# Reshaping a minibinder for a DUF5611 protein

The target was a DUF5611 domain-containing protein. Its binding site combined two helices, neighbouring strands and loops, with both hydrophobic and positively charged side chains.

Target sequence: MARDYPVKKGIDISLEAIATKCREFSGDVKVSQKSVTLAIPGIKRLEISINGKNLAIETENDTDFKDFAQTIKIYNNLVESITGYSSKERKKKFGKI

Starting binder, 81 residues long: QAAAAADEKQFEQQQQQAFQRMQKMMEEMERQLSVDQMEREYERFAKKNFTSDDQEELGEMFFMNFLERVIKRMKKKKKQQ

Predicted structure:
């Protein structure tokens, strides 16, 4: 199930631009015609696609990875980098997403 | 500085414990609850246990992933009768 994320005005959401930002978080970023895919600690597969003006993010969680503080930090920094909004800003501007 | 470092460690421990409780709760939910009950129970859990927006966002993402697996399993069983 993919989660839809609003994107701040002026952010480039082309797949190449997204992939460039994702490479700051993972050394193995894969780009297809429809999506960017990577892994981070705690998430085996993080797949990002374009949905109109938003980004759709789907995850496959690593249930064996137990350092949740690390996963929280990396995931939220990555989503802020590609969308331009922090989790706090998303909640304030759009309610729960 | 020592007080600030201790506060950060306590916060990280709170995060760790909250997500460990969530993982255990989700395992128990699948055995006992309908999807509607799982959603309500998660909402109560999140309100009680998460103390930051970052925790709420990752927790919801993990919970949605869990629900997707449960719903797919229920649909698979329904097709097999």
């Amino acid at each position: 199930m993919a989660r839809d994320y609003p994107v701040k005005k002026g952010i480039d959401i082309s797949l190449e631009a997204i992939a460039t930002k994702c490479r700051e978080f993972s050394g193995d970023v894969k780009v297809s015609q429809k999506s960017v895919t990577l892994a981070i600690p705690g998430i085996k597969r993080l797949e990002i696609s374009i949905n109109g003006k938003n980004l759709a993010i789907e995850t496959e969680n690593d249930t064996d990875f137990k350092d949740f503080a690390q996963t929280i930090k990396i995931y939220n920094n990555l989503v802020e980098s590609i969308t331009g909004y922090s989790s706090k800003e998303r909640k304030k501007k759009f309610g729960k997403i | 500085q020592a007080a600030a470092a201790a506060d950060e460690k306590q916060f990280e421990q709170q995060q760790q414990q909250a997500f460990q409780r969530m993982q255990k709760m989700m395992e128990e939910m699948e055995r006992q609850l309908s999807v509607d009950q799982m959603e309500r129970e998660y909402e109560r859990f999140a309100k009680k246990n998460f103390t930051s927006d970052d925790q709420e966002e990752l927790g919801e993402m993990f919970f949605m992933n869990f629900l997707e697996r449960v719903i797919k399993r229920m649909k698979k069983k329904k097709k097999q009768q």

Every structure and every effect on binding described here was computed, not measured.

## Trial 1: Glu56Ser and Glu57Ser

On the binder's third helix, Glu56 formed a salt bridge with target Lys91, while Glu57 formed one with target Arg90 and also touched Arg3 and Ser87. In this model, two serines appeared to leave the binder worse at binding, and no reliable pose emerged. Losing two acids beside basic residues may explain it, though their effects were not separated. The starting design remained the running best.

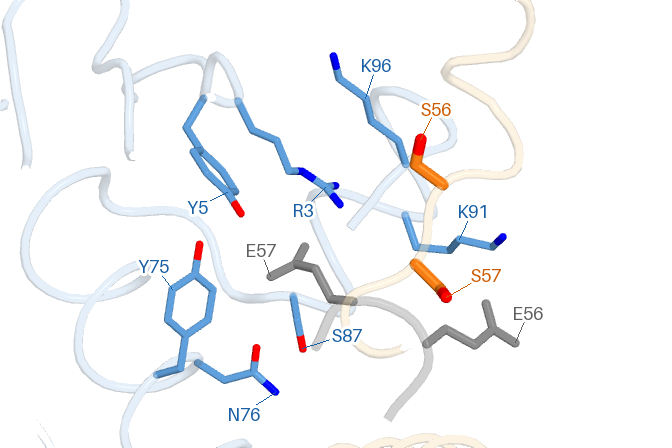
Glu56Ser and Glu57Ser, with old side chains gray, new ones orange, and target residues including Arg3, Ser87 and Lys91 blue. Here and below, any dashes link polar atoms that lie close in one sampled model; the discussion ignores those that don't recur across predictions.

## Trial 2: Asp53Glu

Binder Asp53, on the same helix, lay against target Ser87 and Lys88 and paired with Lys91. The longer acid likely made binding neither tighter nor looser, and was not kept. The binder adopted a different pose, with Glu53 only grazing target Arg3 and Ile97, so the similar outcome concealed different contacts.

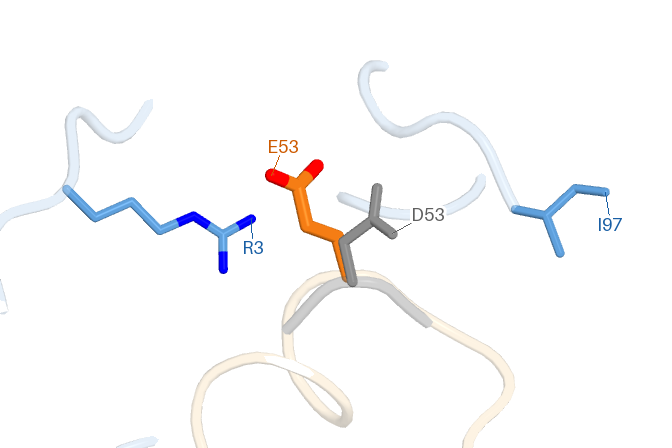
Asp53Glu near target Arg3 and Ile97, with the old binder overlaid on the new pose.

## Trial 3: Leu58Tyr

Binder Leu58, also on the third helix, nestled against target Thr71, Ile72 and Tyr75. According to the prediction, tyrosine made the binder better at holding the target. It met the same residues, suggesting that a broad ring covered this largely hydrophobic patch more fully. Leu58Tyr joined the running best.

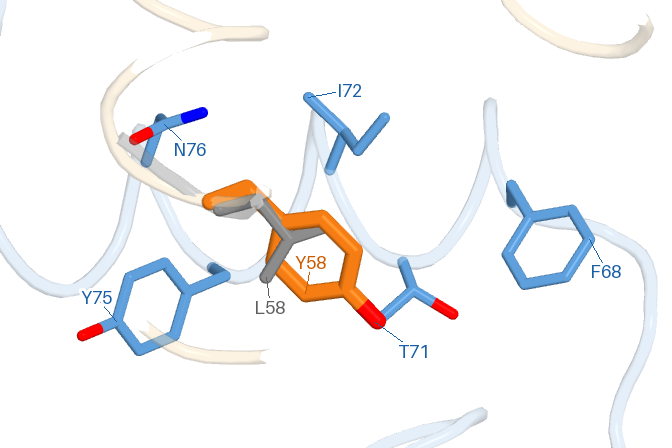
Leu58Tyr beside target Thr71, Ile72 and Tyr75.

## Trial 4: Gln16Asn

On the binder's first helix, Gln16 hydrogen-bonded to the backbone of target Lys66, Phe68 and Ala69 and leaned on Phe68. Asparagine improved modelled binding and was carried forward. It retained the bonds to Phe68 and Ala69, while binder Gln15 gained contact with target Ala69. The shorter amide may have let the helix settle more snugly.

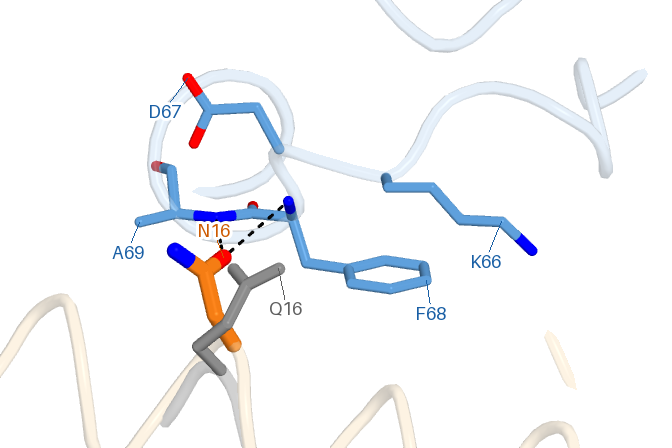
Gln16Asn beside target Lys66, Phe68 and Ala69.

## Trial 5: Asp53Tyr

This substitution replaced the binder acid paired with target Lys91 by an aromatic ring. It was predicted to give a far looser binder, with no dependable pose, and was dropped. A bulky, neutral side chain probably suited this basic patch poorly.

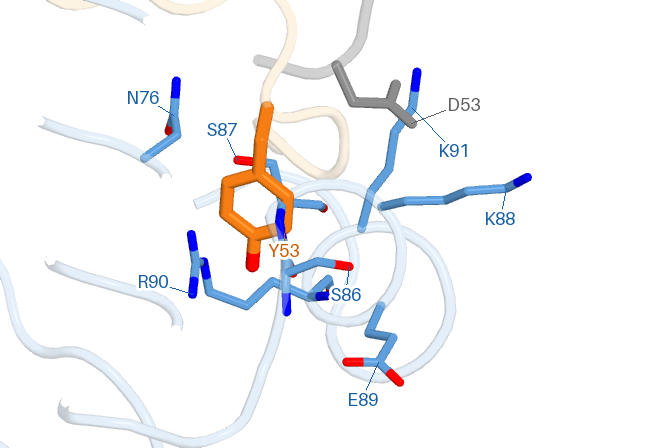
Asp53Tyr overlaid on the earlier pose, near target Ser87, Lys88 and Lys91.

## Trial 6: Met61Thr

Met61, on the binder's third helix, touched target Arg3, Thr59, Asn61 and Tyr75. According to the prediction, threonine held the target no better or worse. It kept the Thr59 contact and hydrogen-bonded to Tyr75, perhaps offsetting the lost packing. Methionine stayed.

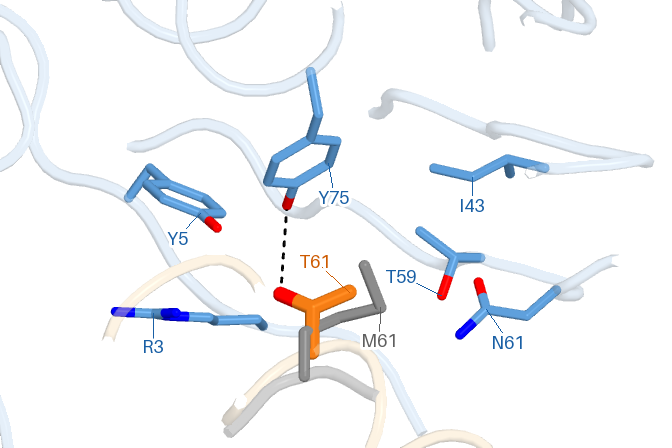
Met61Thr among target Arg3, Thr59, Asn61 and Tyr75.

## Trial 7: Glu57Leu and Phe62Leu

Binder Glu57 bonded with target Arg3, Ser87 and Arg90, while binder Phe62 rested on target Asn61 and Phe68. In this model, two leucines left binding far worse, with no trustworthy pose, and neither was kept. The missing charge, the missing ring or both could have been responsible.

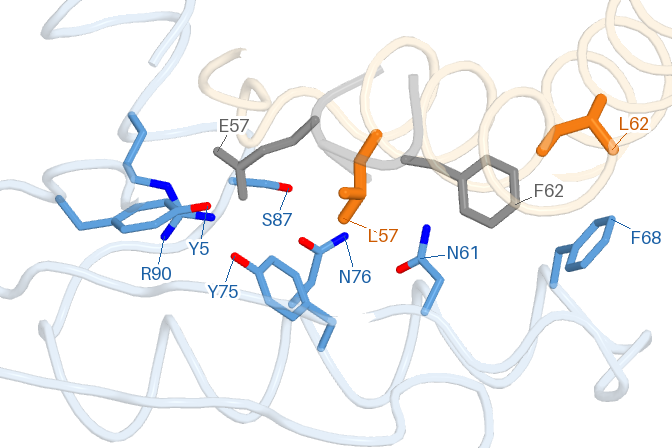
Glu57Leu and Phe62Leu with target Asn61, Phe68, Ser87 and Arg90.

## Trial 8: Gln23Leu and Glu57Gly

Gln23, on the binder's first helix, hydrogen-bonded to target Lys66 and the Thr63 backbone, and binder Glu57 paired with target Arg90. The substitutions were predicted to loosen binding and were discarded. The pose shifted: Leu23 retained only packing against target Phe68, and Gly57 made a backbone hydrogen bond with target Ile97. Lost polar contacts or glycine's tendency to destabilize helices may have contributed.

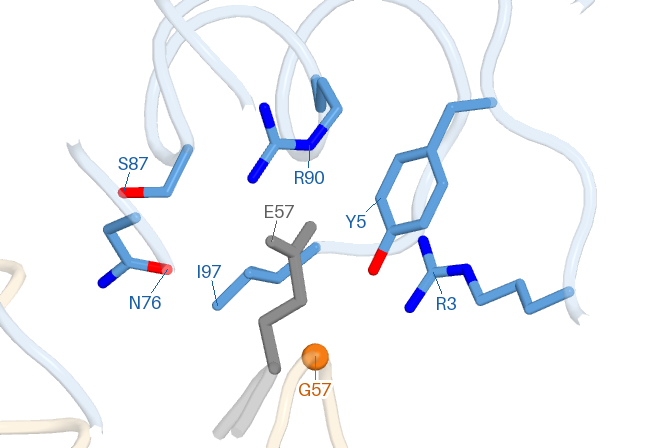
Glu57Gly near target Arg3, Arg90 and Ile97.

## Trial 9: Glu60Met and Asn65Arg

On the binder's third helix, Glu60 brushed target Arg3 and Ile97, and Asn65 hydrogen-bonded to target Thr59. The predicted hold weakened, so the running best stood. Met60 grazed target Arg3, while Arg65 merely skimmed the strand around Thr59. Arginine may have been too long to reproduce those hydrogen bonds, although it was not tested alone.

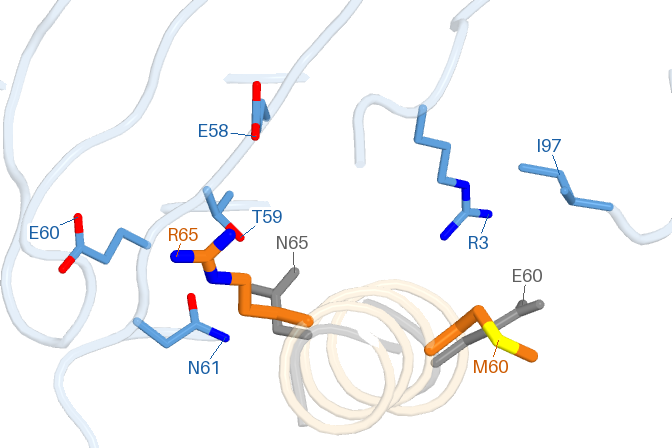
Glu60Met and Asn65Arg near target Arg3, Thr59 and Asn61.

## Trial 10: Glu56Asn

Here the binder's Glu56, a salt-bridge partner of target Lys91, became a shorter, neutral amide. In this model, the binder appeared far worse at binding. Asn56 found no lasting contact, and neighbouring Glu57 lost hydrogen bonds to target Arg3 and Ser87. The salt bridge probably steadied this stretch of the interface, and Glu56 stayed.

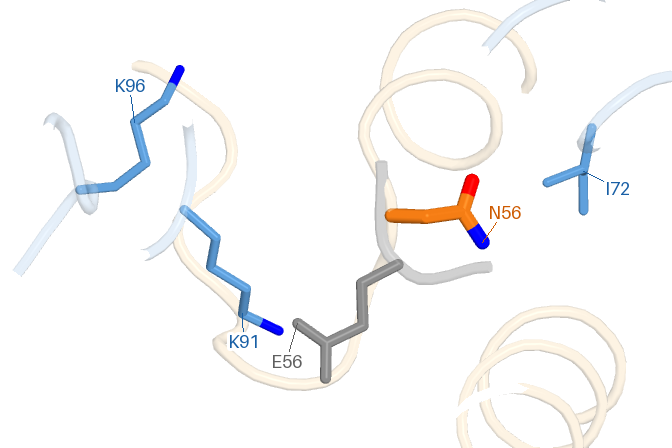
Glu56Asn with target Lys91 and Lys96.

## Trial 11: Glu57Asp

Binder Glu57 reached target Ser87 and Arg90, and aspartate offered the same charge on a side chain one carbon shorter. Predicted binding became far looser, without a reliable pose, and the substitution was rejected. The shorter acid may have held its charge in an unfavorable spot.

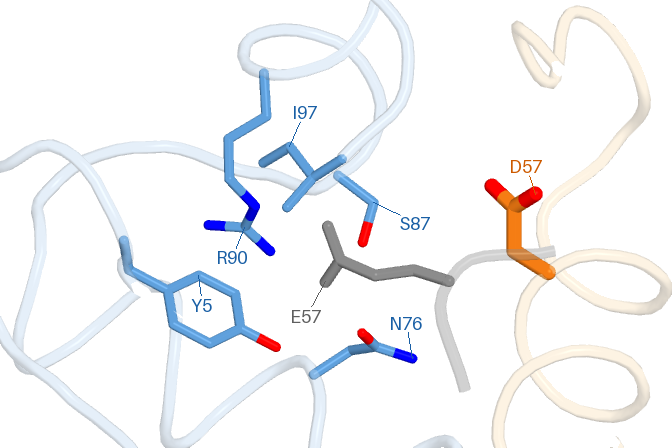
Glu57Asp overlaid on the earlier pose, near target Ser87 and Arg90.

## Trial 12: Asn16His and Met61Ile

Binder Asn16 bonded to the backbone of target Phe68 and Ala69, while binder Met61 touched target Arg3, Thr59, Asn61 and Tyr75. According to the prediction, the pair held the target less well, and it was dropped. His16 lost those backbone bonds and Ile61 lost contact with Asn61. Either the ring or the branched side chain could have disturbed the fit.

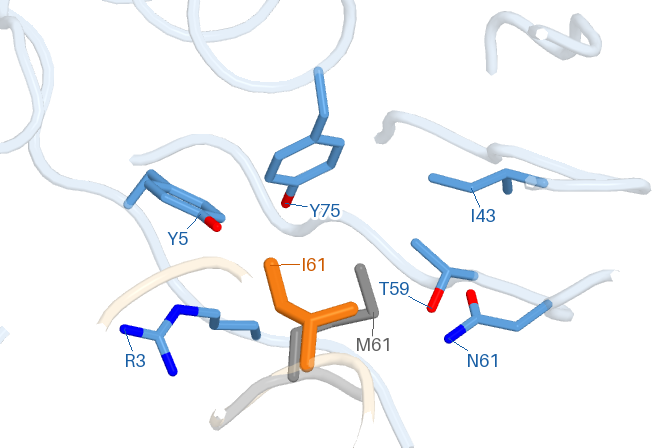
Met61Ile among target Arg3, Thr59, Asn61 and Tyr75.

## Trial 13: Glu8Trp and Glu12Phe

On the binder's first helix, Glu8 grazed target Lys73 and Glu12 rested on target Ala69. The aromatic pair worsened modelled binding and was not kept. Trp8 found no stable partner, and Phe12 simply touched Ala69 again. These local contacts did not clearly explain the decline.

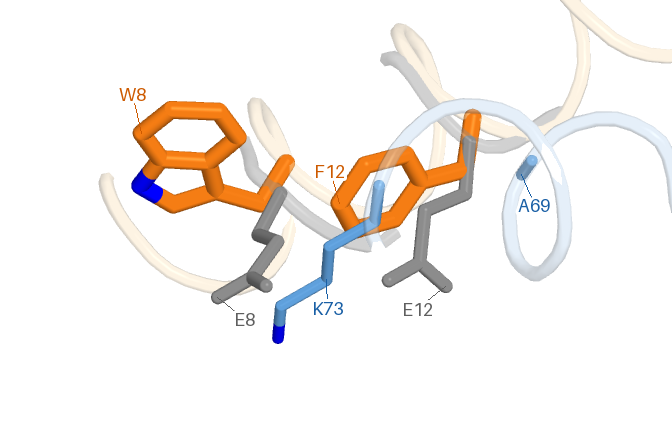
Glu8Trp and Glu12Phe near target Ala69 and Lys73.

## Trial 14: Glu57Ala and Met64Asp

Binder Glu57 engaged target Arg3, Ser87 and Arg90, whereas Met64, two turns along the helix, had no consistent partner. Together the substitutions gave a tighter predicted binder, which became the running best. Ala57 lay against target Ile97, and Asp64 formed a salt bridge with target Arg3. That bridge and a small, helix-friendly alanine may have outweighed the lost Arg90 pairing, but neither substitution was tested alone.

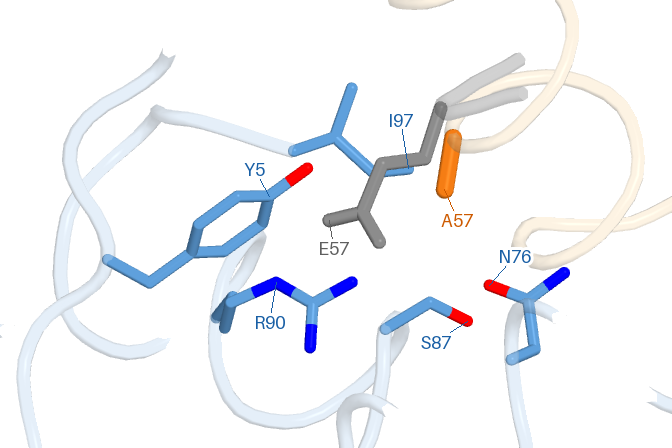
Glu57Ala near target Ser87, Arg90 and Ile97.

## Trial 15: Asp54Glu and Lys75Ala

On the binder's third helix, Asp54 hydrogen-bonded with target Asn76 and Ser87, while Lys75 made no lasting contact. The computed hold was far weaker, no dependable pose emerged, and both substitutions were discarded. Position 54 was the likelier cause because it sat in the interface.

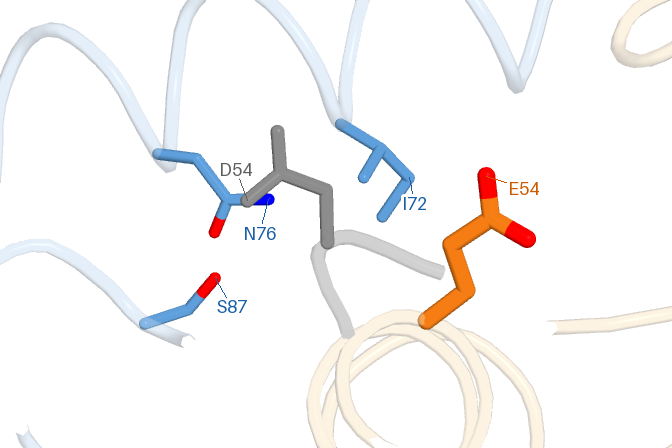
Asp54Glu near target Ile72, Asn76 and Ser87.

## Trial 16: Asn65Asp

Binder Asn65 bonded to the backbone of target Thr59 and touched Asn61. In this model, aspartate appeared to leave binding no better or worse. It exchanged the Thr59 hydrogen bond for one with Asn61, plausibly an even trade. Asparagine stayed.

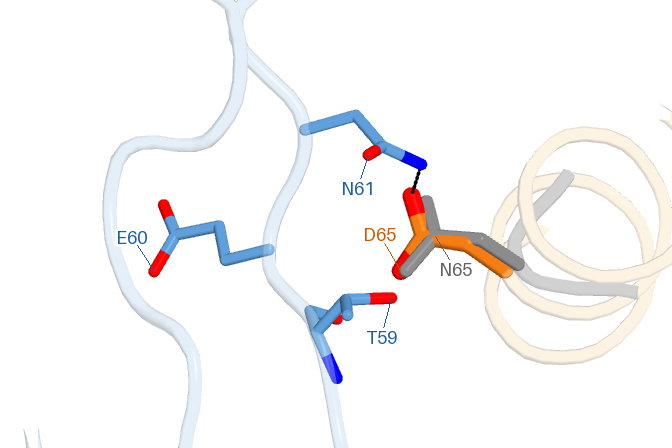
Asn65Asp beside target Thr59, Glu60 and Asn61.

## Trial 17: Asp54Glu

This time the binder acid beside target Asn76 and Ser87 was lengthened on its own. Predicted binding was far looser, again without a reliable pose, so Asp54 stayed. One extra carbon was enough without Lys75Ala, suggesting that these hydrogen bonds needed precise spacing.

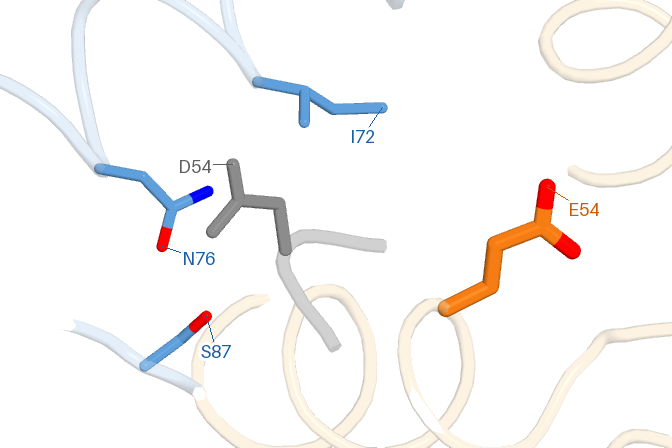
Asp54Glu overlaid on the earlier pose, near target Asn76 and Ser87.

## Trial 18: Tyr58Ile

Binder Tyr58 covered target Thr71, Ile72 and Tyr75. According to the prediction, isoleucine made the binder far worse at holding the target, and its pose was uncertain. Branching close to the backbone probably fitted this patch less well than either leucine or tyrosine. Tyr58 stayed.

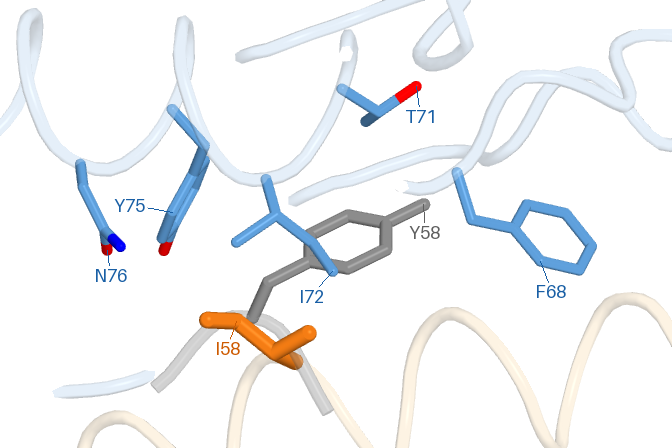
Tyr58Ile beside target Thr71, Ile72 and Tyr75.

## What this target wants from a binder

The overall best design carried Gln16Asn, Glu57Ala, Leu58Tyr and Met64Asp. It was predicted to bind far better than the start, with a confidently modelled interface.

Final sequence: QAAAAADEKQFEQQQNQAFQRMQKMMEEMERQLSVDQMEREYERFAKKNFTSDDQEAYGEMFFDNFLERVIKRMKKKKKQQ

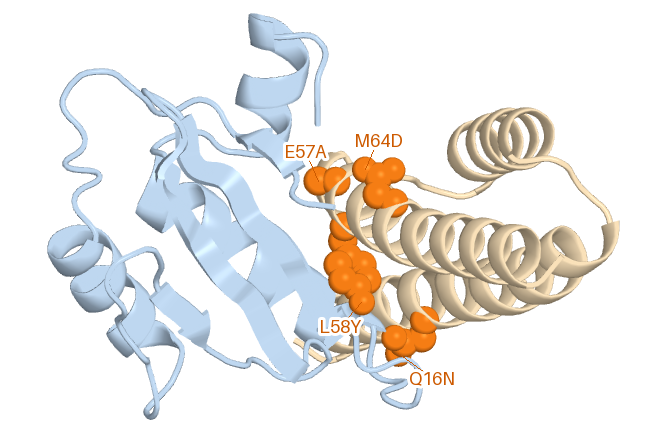
The final complex, with the target pale blue, the binder pale orange and side chains changed from the start as orange spheres.

The predictions favored tyrosine at binder position 58 against target Thr71, Ile72 and Tyr75, and a short amide at binder position 16 for the backbone of target Phe68 and Ala69. Binder Phe19 and Gln23 added contacts nearby. The predictions also favored specific binder acids: Asp53 and Glu56 for target Lys91, and Asp54 for target Asn76 and Ser87. Alanine at binder position 57 was favored together with aspartate at 64, which reached target Arg3. Binder positions 61 and 65 were more forgiving, accepting threonine and aspartate respectively.

The clearest binder changes to avoid, in these predictions, were tyrosine at 53, a longer acid at 54, a neutral amide at 56, a shorter acid at 57 and isoleucine at 58. Matching charge or hydrophobicity was not enough on this surface, where side-chain length and shape also appeared to matter.